A binder for this site has to solve a problem of mixed chemistry. The target, a LytTR family DNA-binding domain-containing protein from Massilia, presents strands carrying both polar and hydrophobic side chains, next to loops bearing arginines and an aspartate. Covering such a surface means displacing water from polar groups while also fitting the greasy ones.

The target sequence: RQLGAAQGATAAAPAPAPAPLQWIRAAQGQDTRLIAIDEVIYFQSNDKYTSIFLPDGESLIRTPLSKLKEQLDPQQFWQIHRGVIVAARHVAGTRTDFRGRLHVRLKGREEQLVVSRNYVDLFRQM

The starting binder, a 64-residue minibinder that meets the site with two helices: SEEEREDLIDMIPFSINRINRIKKRIKYYKRQGTEEGRRKARFLEEELAILEEVLARRIRRLLA

Computed backbone of the complex, before any changes:
């Protein structure tokens, strides 16, 4: 009989690389909001918390931006500041202000996101 | 460092604007006079406390 062989410890294939995050769970009191990653316009650091900016509002989660970054697809989410990661699909372009600082413009929104000097090379390669 | 200081300065207006928006939302929910409005306001007050501490910490680091 081969039942024991069929149930034996099969050497598992190496674990696949972690898939990028597709959902974020945000507590809202006793409730949980599920935020699809495709909804996110940008993330902003608040020490050990992260603010999530959405078309219909904002959420705050107990995950540091640095840890969240590890779970994001870097082709779809660009870090532009130590404290800011923006969804590439929501970037309308850039603008240089009167002091020479680079800012990201967002599709359909008025706020602009400053690019720290360490991250400007991302936009020079365009 | 100078770069770290610039990054902190960049984030101050953002913190202030976020806090002001939450304060407006808290007022809105409290004025509804309902139990659900009070519950939503209490949740936002918890988030406000977090964001105010973040702002205070950033200011302390700038002044250090």
């Amino acid at each position: 009989r081969q039942l024991g062989a069929a149930q034996g410890a099969t050497a598992a294939a190496p674990a696949p690389a972690p898939a990028p995050l597709q959902w974020i769970r945000a507590a809202q009191g006793q409730d949980t909001r599920l935020i699809a990653i495709d909804e996110v316009i940008y993330f902003q650091s608040n020490d050990k918390y992260t603010s999530i900016f959405l078309p219909d509002g904002e959420s705050l989660i107990r995950t540091p931006l640095s840890k969240l970054k590890e779970q994001l697809d870097p082709q779809q989410f660009w870090q532009i500041h130590r404290g800011v990661i923006v969804a590439a699909r929501h970037v309308a372009g850039t603008r240089t202000d009167f002091r020479g600082r680079l800012h990201v413009r967002l599709k359909g929104r008025e706020e602009q996101l400053v690019v720290s000097r360490n991250y400007v090379d991302l936009f020079r390669q365009m | 460092s100078e770069e770290e200081r610039e990054d902190l300065i960049d984030m101050i207006p953002f913190s202030i604007n976020r806090i002001n928006r939450i304060k407006k939302r808290i007022k809105y929910y409290k004025r509804q006079g309902t139990e659900e409005g009070r519950r939503k306001a209490r949740f936002l007050e918890e988030e406000l406390a977090i964001l105010e501490e973040v702002l205070a910490r950033r200011i302390r680091r700038l002044l250090a």

All structures and outcomes here are computed, not measured. Each design is made from, and compared with, the best one so far, called the reference.

## E4D+M11E

The E4D+M11E variant is a keeper, predicted to bind better than the start. On the binder's first helix, Glu4 only grazes target Arg82, while the shorter Asp4 forms a salt bridge with it. Binder Glu11 gives up methionine's packing against target Gln44, Gly83 and Val84, but keeps His81 and also pairs with Arg82. Surrounding that arginine with acids plausibly explains the gain, and both replacements enter the reference.

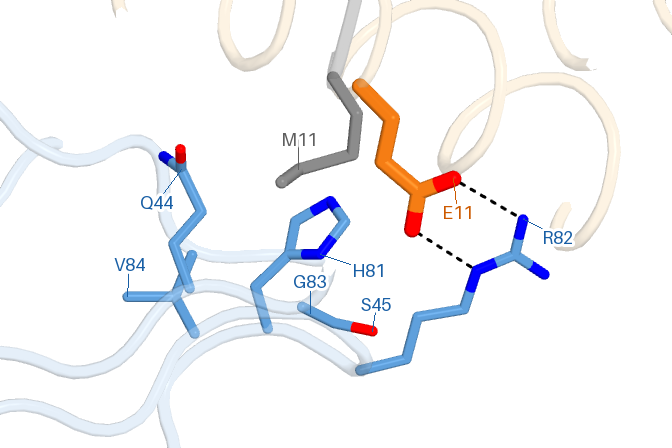
M11E beside target Gln44, His81, Arg82 and Val84, with the old side chain gray, the new one orange and target residues blue. Only one of the repeated predictions is pictured each time, with dashes for its possible hydrogen bonds; some don't hold up in repeat predictions, and the text doesn't count them.

## D4S+F14Y

Next is D4S+F14Y, and predicted affinity worsens. Binder Ser4 cannot maintain the salt bridge to target Arg82. Farther along the helix, Tyr14 hydrogen-bonds to target Gln44 but loses phenylalanine's contact with Val114, and the binder adopts a different pose. Either the lost charge or the added hydroxyl could be responsible.

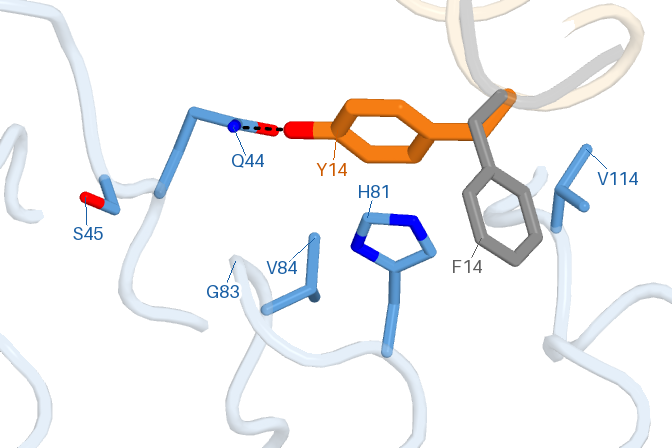
F14Y near target Gln44, His81, Val84 and Val114, with the old binder laid onto the new pose.

## F14H+E47M

Introducing F14H+E47M is expected to lower binding sharply. Binder Phe14 rests against target Gln44, His81, Val84 and Val114, whereas the more polar His14 leaves them all and merely brushes Gln112. On the second helix, Met47 extends its contacts from target Leu60 to Glu58 and Ser59. The vacated patch looks the likelier cause, though binder Arg21 also loses its salt bridge to Glu58.

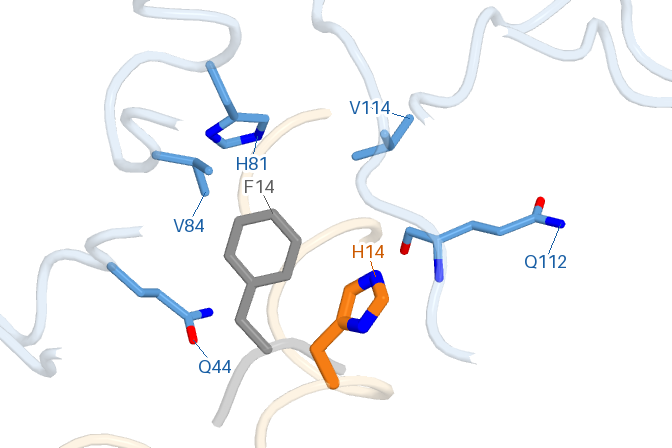
F14H with target Gln44, His81, Val84, Gln112 and Val114.

## R21H+V54H

The R21H+V54H variant is dropped, with far worse predicted binding. In the reference, binder Arg21 pairs with target Glu58, and binder Val54 sits against target Asn46 and Asp47. Histidine is shorter than arginine, usually neutral, and bulkier than valine, so either change could hurt. The model cannot place this binder reliably, which leaves the cause open.

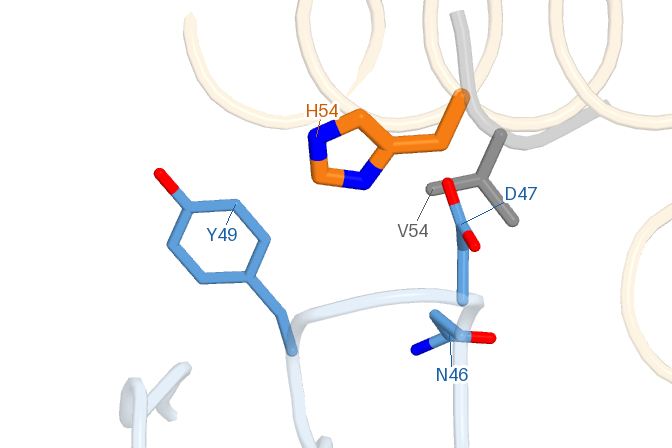
V54H near target Asn46, Asp47 and Tyr49.

## E3Q+L51Y

With E3Q+L51Y, predicted affinity improves. Binder Glu3 hardly reaches target Asn118, but the neutral Gln3 lies against it and hydrogen-bonds to Ser116. Binder Tyr51 retains leucine's packing on target Asn46 and Leu60 and adds a hydrogen bond to the target's Ser51. Both new side chains suit partly polar surroundings, and they carry forward together, neither earning separate credit.

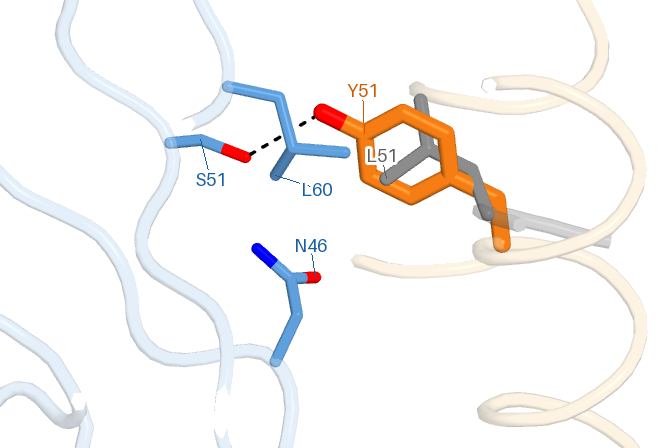
L51Y with target Asn46, Ser51 and Leu60.

## D4E+F14R

Introducing D4E+F14R should lower binding, according to the model. Binder Glu4 again only skims target Arg82. Binder Arg14 keeps its contact with target Gln44 but abandons Val84 and Val114, probably because a charged group is a poor partner for valines. Binder Glu6 also loses its salt bridge to target Arg101.

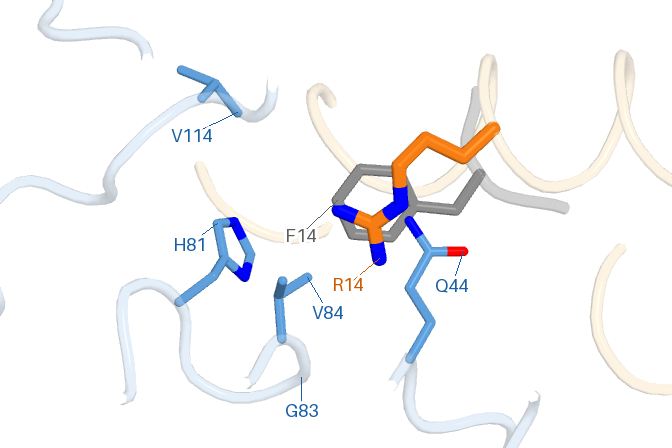
F14R with target Gln44, His81, Val84 and Val114.

## E6Q+R58N

The E6Q+R58N variant is another drop, predicted to bind far worse. Binder Glu6 had paired with target Arg101 and Arg117, while binder Arg58 had hydrogen-bonded to the backbone of target Ser45. Glutamine removes the first residue's charge, and asparagine removes the second's charge and reach. No dependable pose emerges to show which matters.

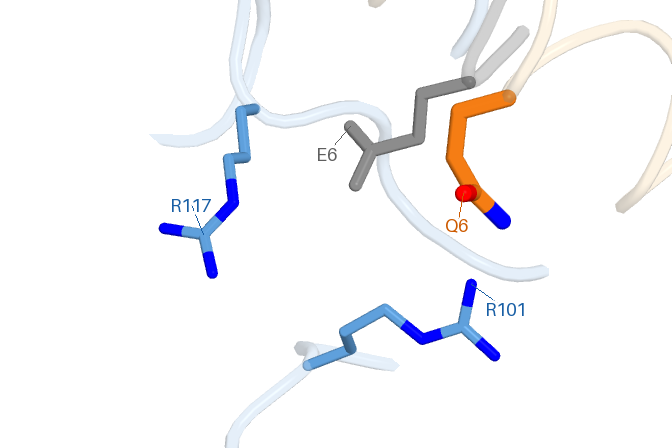
E6Q near target Arg101 and Arg117.

## R18L+R21N

For R18L+R21N, predicted affinity falls steeply. Both binder arginines had formed salt bridges with target Glu58. Now Leu18 lies against target Gln44, and Asn21 meets Glu111 and the backbone of Gln112. The pose shifts, costing binder Gln3 and Asp4 their target contacts. Leaving Glu58 without either positive partner may release the helix from its register.

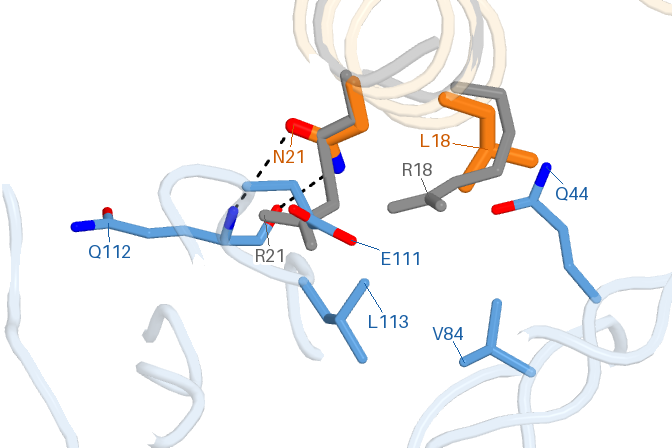
R18L+R21N near target Gln44, Val84, Glu111 and Gln112, with the old binder laid onto the new pose.

## F14M+R18S

Introducing F14M+R18S is predicted to raise binding. Binder Met14, flexible and nonpolar, keeps target Gln44 and Val84, though not Val114. Binder Ser18 trades arginine's contacts with target Phe53 and Glu58 for a hydrogen bond to Gln44. Binder Arg21 now packs against both Phe53 and Glu58 and keeps its salt bridge, suggesting that one arginine is enough here. Both replacements join the reference.

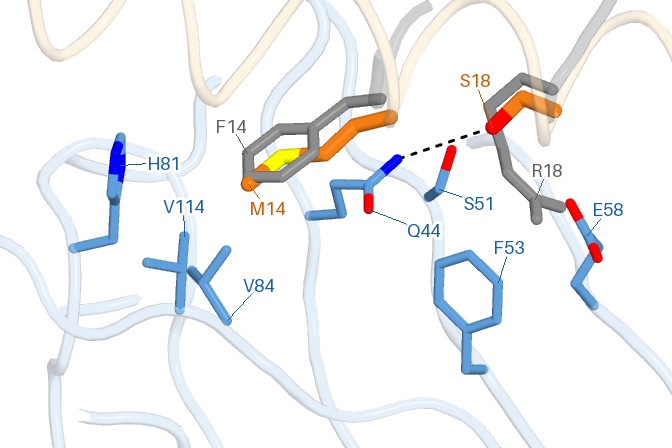
F14M+R18S with target Gln44, Phe53, Glu58 and Val84.

## E6R+Y51F

The E6R+Y51F variant brings no real gain or loss in predicted binding, so the reference stays. Binder Arg6 gives up the salt bridge to target Arg117 and finds no lasting partner. Binder Phe51 still covers target Asn46 and Leu60 but cannot hydrogen-bond to the target's Ser51. Both polar links appear dispensable, which casts some suspicion on R58N in the earlier E6Q+R58N design.

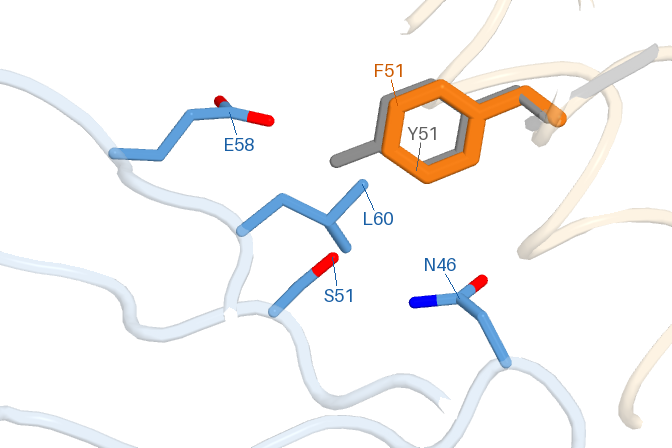
Y51F with target Asn46, Ser51 and Leu60.

## Q3N+Y51Q

With Q3N+Y51Q, computed affinity worsens. Binder Asn3 moves its hydrogen bond from target Ser116 to Asn118. Binder Gln51 preserves the bond to the target's Ser51 but loses the packing on Asn46 and Leu60, the reverse of phenylalanine's trade. This suggests that nonpolar bulk matters more there, although binder Asp4 and Asp7 also lose their salt bridges to target Arg82.

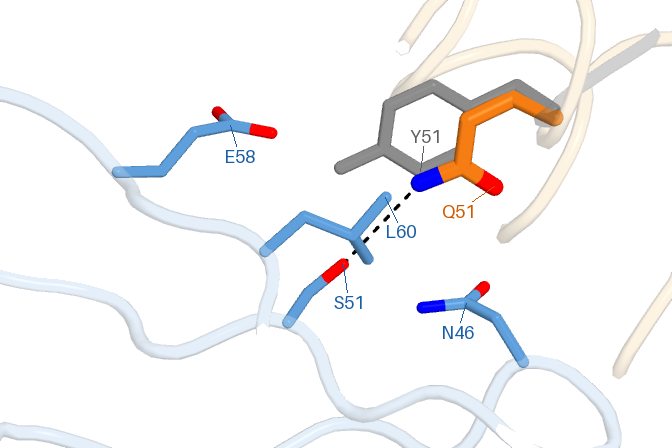
Y51Q with target Asn46, Ser51 and Leu60.

## Q32L+F43H

Introducing Q32L+F43H is expected to leave binding intact. Binder position 32 has no stable contact with the target either way. On the second helix, His43 loses phenylalanine's contact with target Ala27, but still covers Gln28 and Gly29 and hydrogen-bonds to the Gly29 backbone. A polar ring seems acceptable here, but neither replacement is kept.

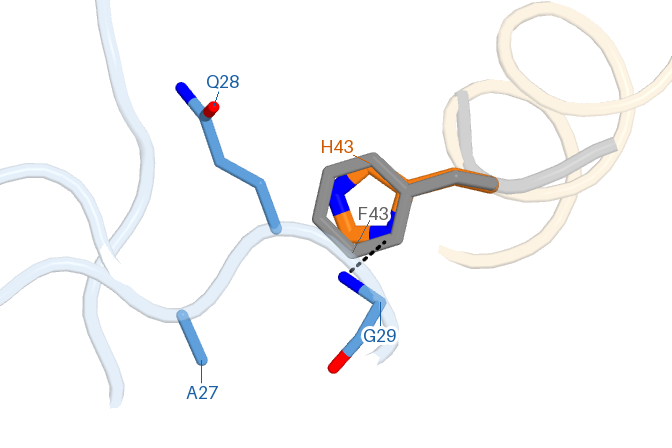
F43H with target Ala27, Gln28 and Gly29.

## D4E+G37A

The D4E+G37A variant is predicted to bind about as well as the reference, which stands. This time binder Glu4 does form a salt bridge with target Arg82, and position 37 stays clear of the target as glycine or alanine. Either acid can apparently serve at position 4, pointing toward M11E and F14R as the more influential halves of their designs.

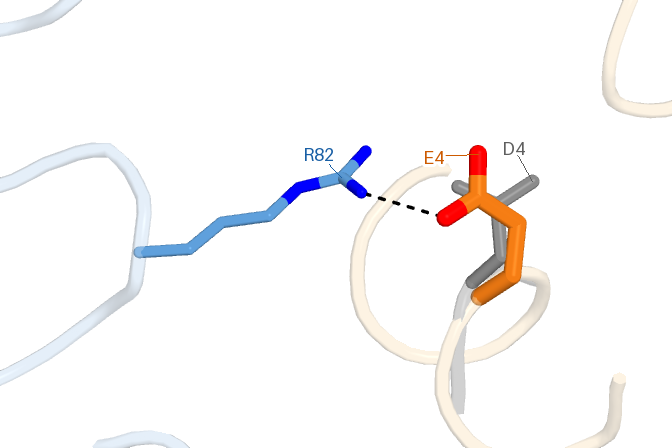
D4E beside target Arg82.

## F43P+Y51S

For F43P+Y51S, predicted affinity drops a long way. Binder Pro43 touches only target Gln28, losing Ala27 and Gly29, and proline may also distort the helix. The binder's new Ser51 hydrogen-bonds to target Asn46 but no longer packs against it or Leu60. Removing both rings probably leaves the second helix too little surface to rest on.

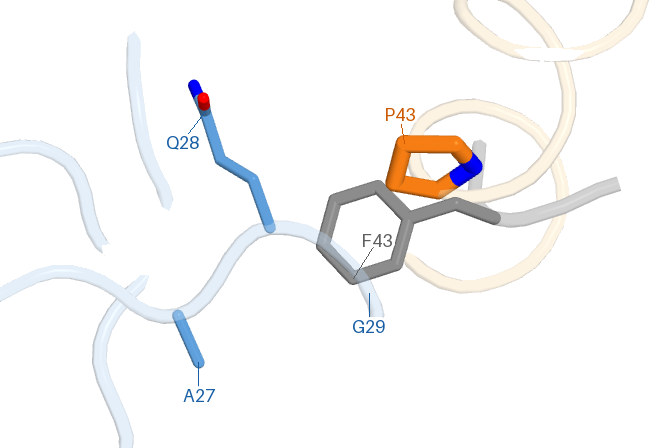
F43P with target Ala27, Gln28 and Gly29.

## E47R+R61Q

Introducing E47R+R61Q should leave predicted binding much as it is, and the reference is unchanged. Binder Arg47 lies against target Leu60 just as glutamate did, suggesting that the side chain's carbon stem matters more than its charge. Binder Gln61 removes a positive charge near target Arg82, with no evident reward.

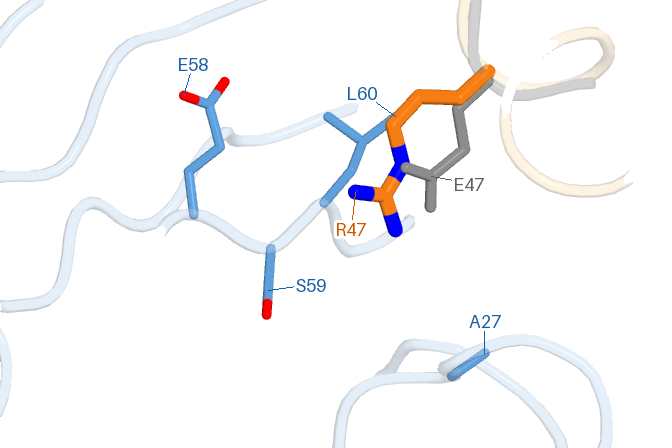
E47R with target Ala27, Glu58, Ser59 and Leu60.

## E11F+R61M

The E11F+R61M variant is dropped, with worse predicted binding. Binder Phe11 packs on target His81 and Gly83 but forfeits the salt bridge to Arg82, while Met61 makes no persistent contact. Since glutamine was tolerated at binder position 61, the missing acid at position 11 is the likelier explanation.

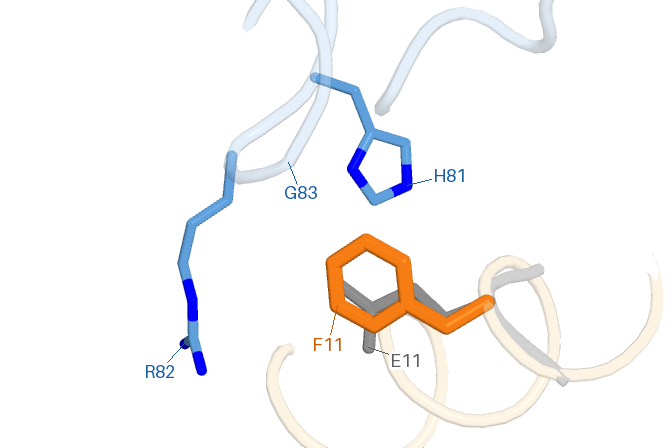
E11F with target His81, Arg82 and Gly83.

## What this target wants

The best design overall carries E3Q+E4D+M11E+F14M+R18S+L51Y. It is predicted to bind far better than the start, with a confidently modelled interface.

Its sequence: SEQDREDLIDEIPMSINSINRIKKRIKYYKRQGTEEGRRKARFLEEELAIYEEVLARRIRRLLA

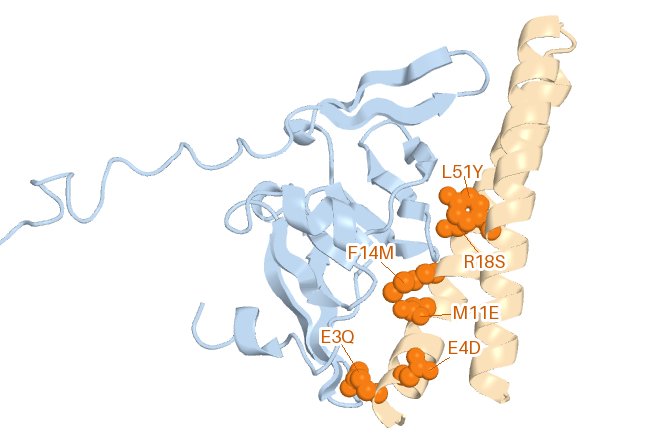
The final complex, with the target pale blue, the binder pale orange and side chains that differ from the start as orange spheres.

On the first helix, the predictions favor acids facing the target's basic loop. Binder Asp4, Asp7 and Glu11 gather around target Arg82, while binder Asp10, never varied, engages target His81 and Arg101. Binder position 14 does best with a nonpolar side chain, methionine or phenylalanine, against target Gln44 and Val84. A small polar residue suits position 18 when Arg21 remains to pair with target Glu58.

On the second helix, they favor a ring at binder position 43 over target Gln28 and Gly29, and a large hydrophobic or aromatic residue at position 51 over target Asn46 and Leu60, with the hydroxyl optional. Binder Ile50, Val54, Arg57 and Arg58 complete this face and are sensible to retain, though none was tested alone. Binder positions 6, 47 and 61 appear flexible about charge.

The predictions argue against removing the acids at binder positions 4 and 11, putting polar or charged groups at 14, replacing Arg21, introducing proline at 43, or using glutamine or serine at 51. Because every design changed two residues at once, these preferences remain inferences from paired replacements.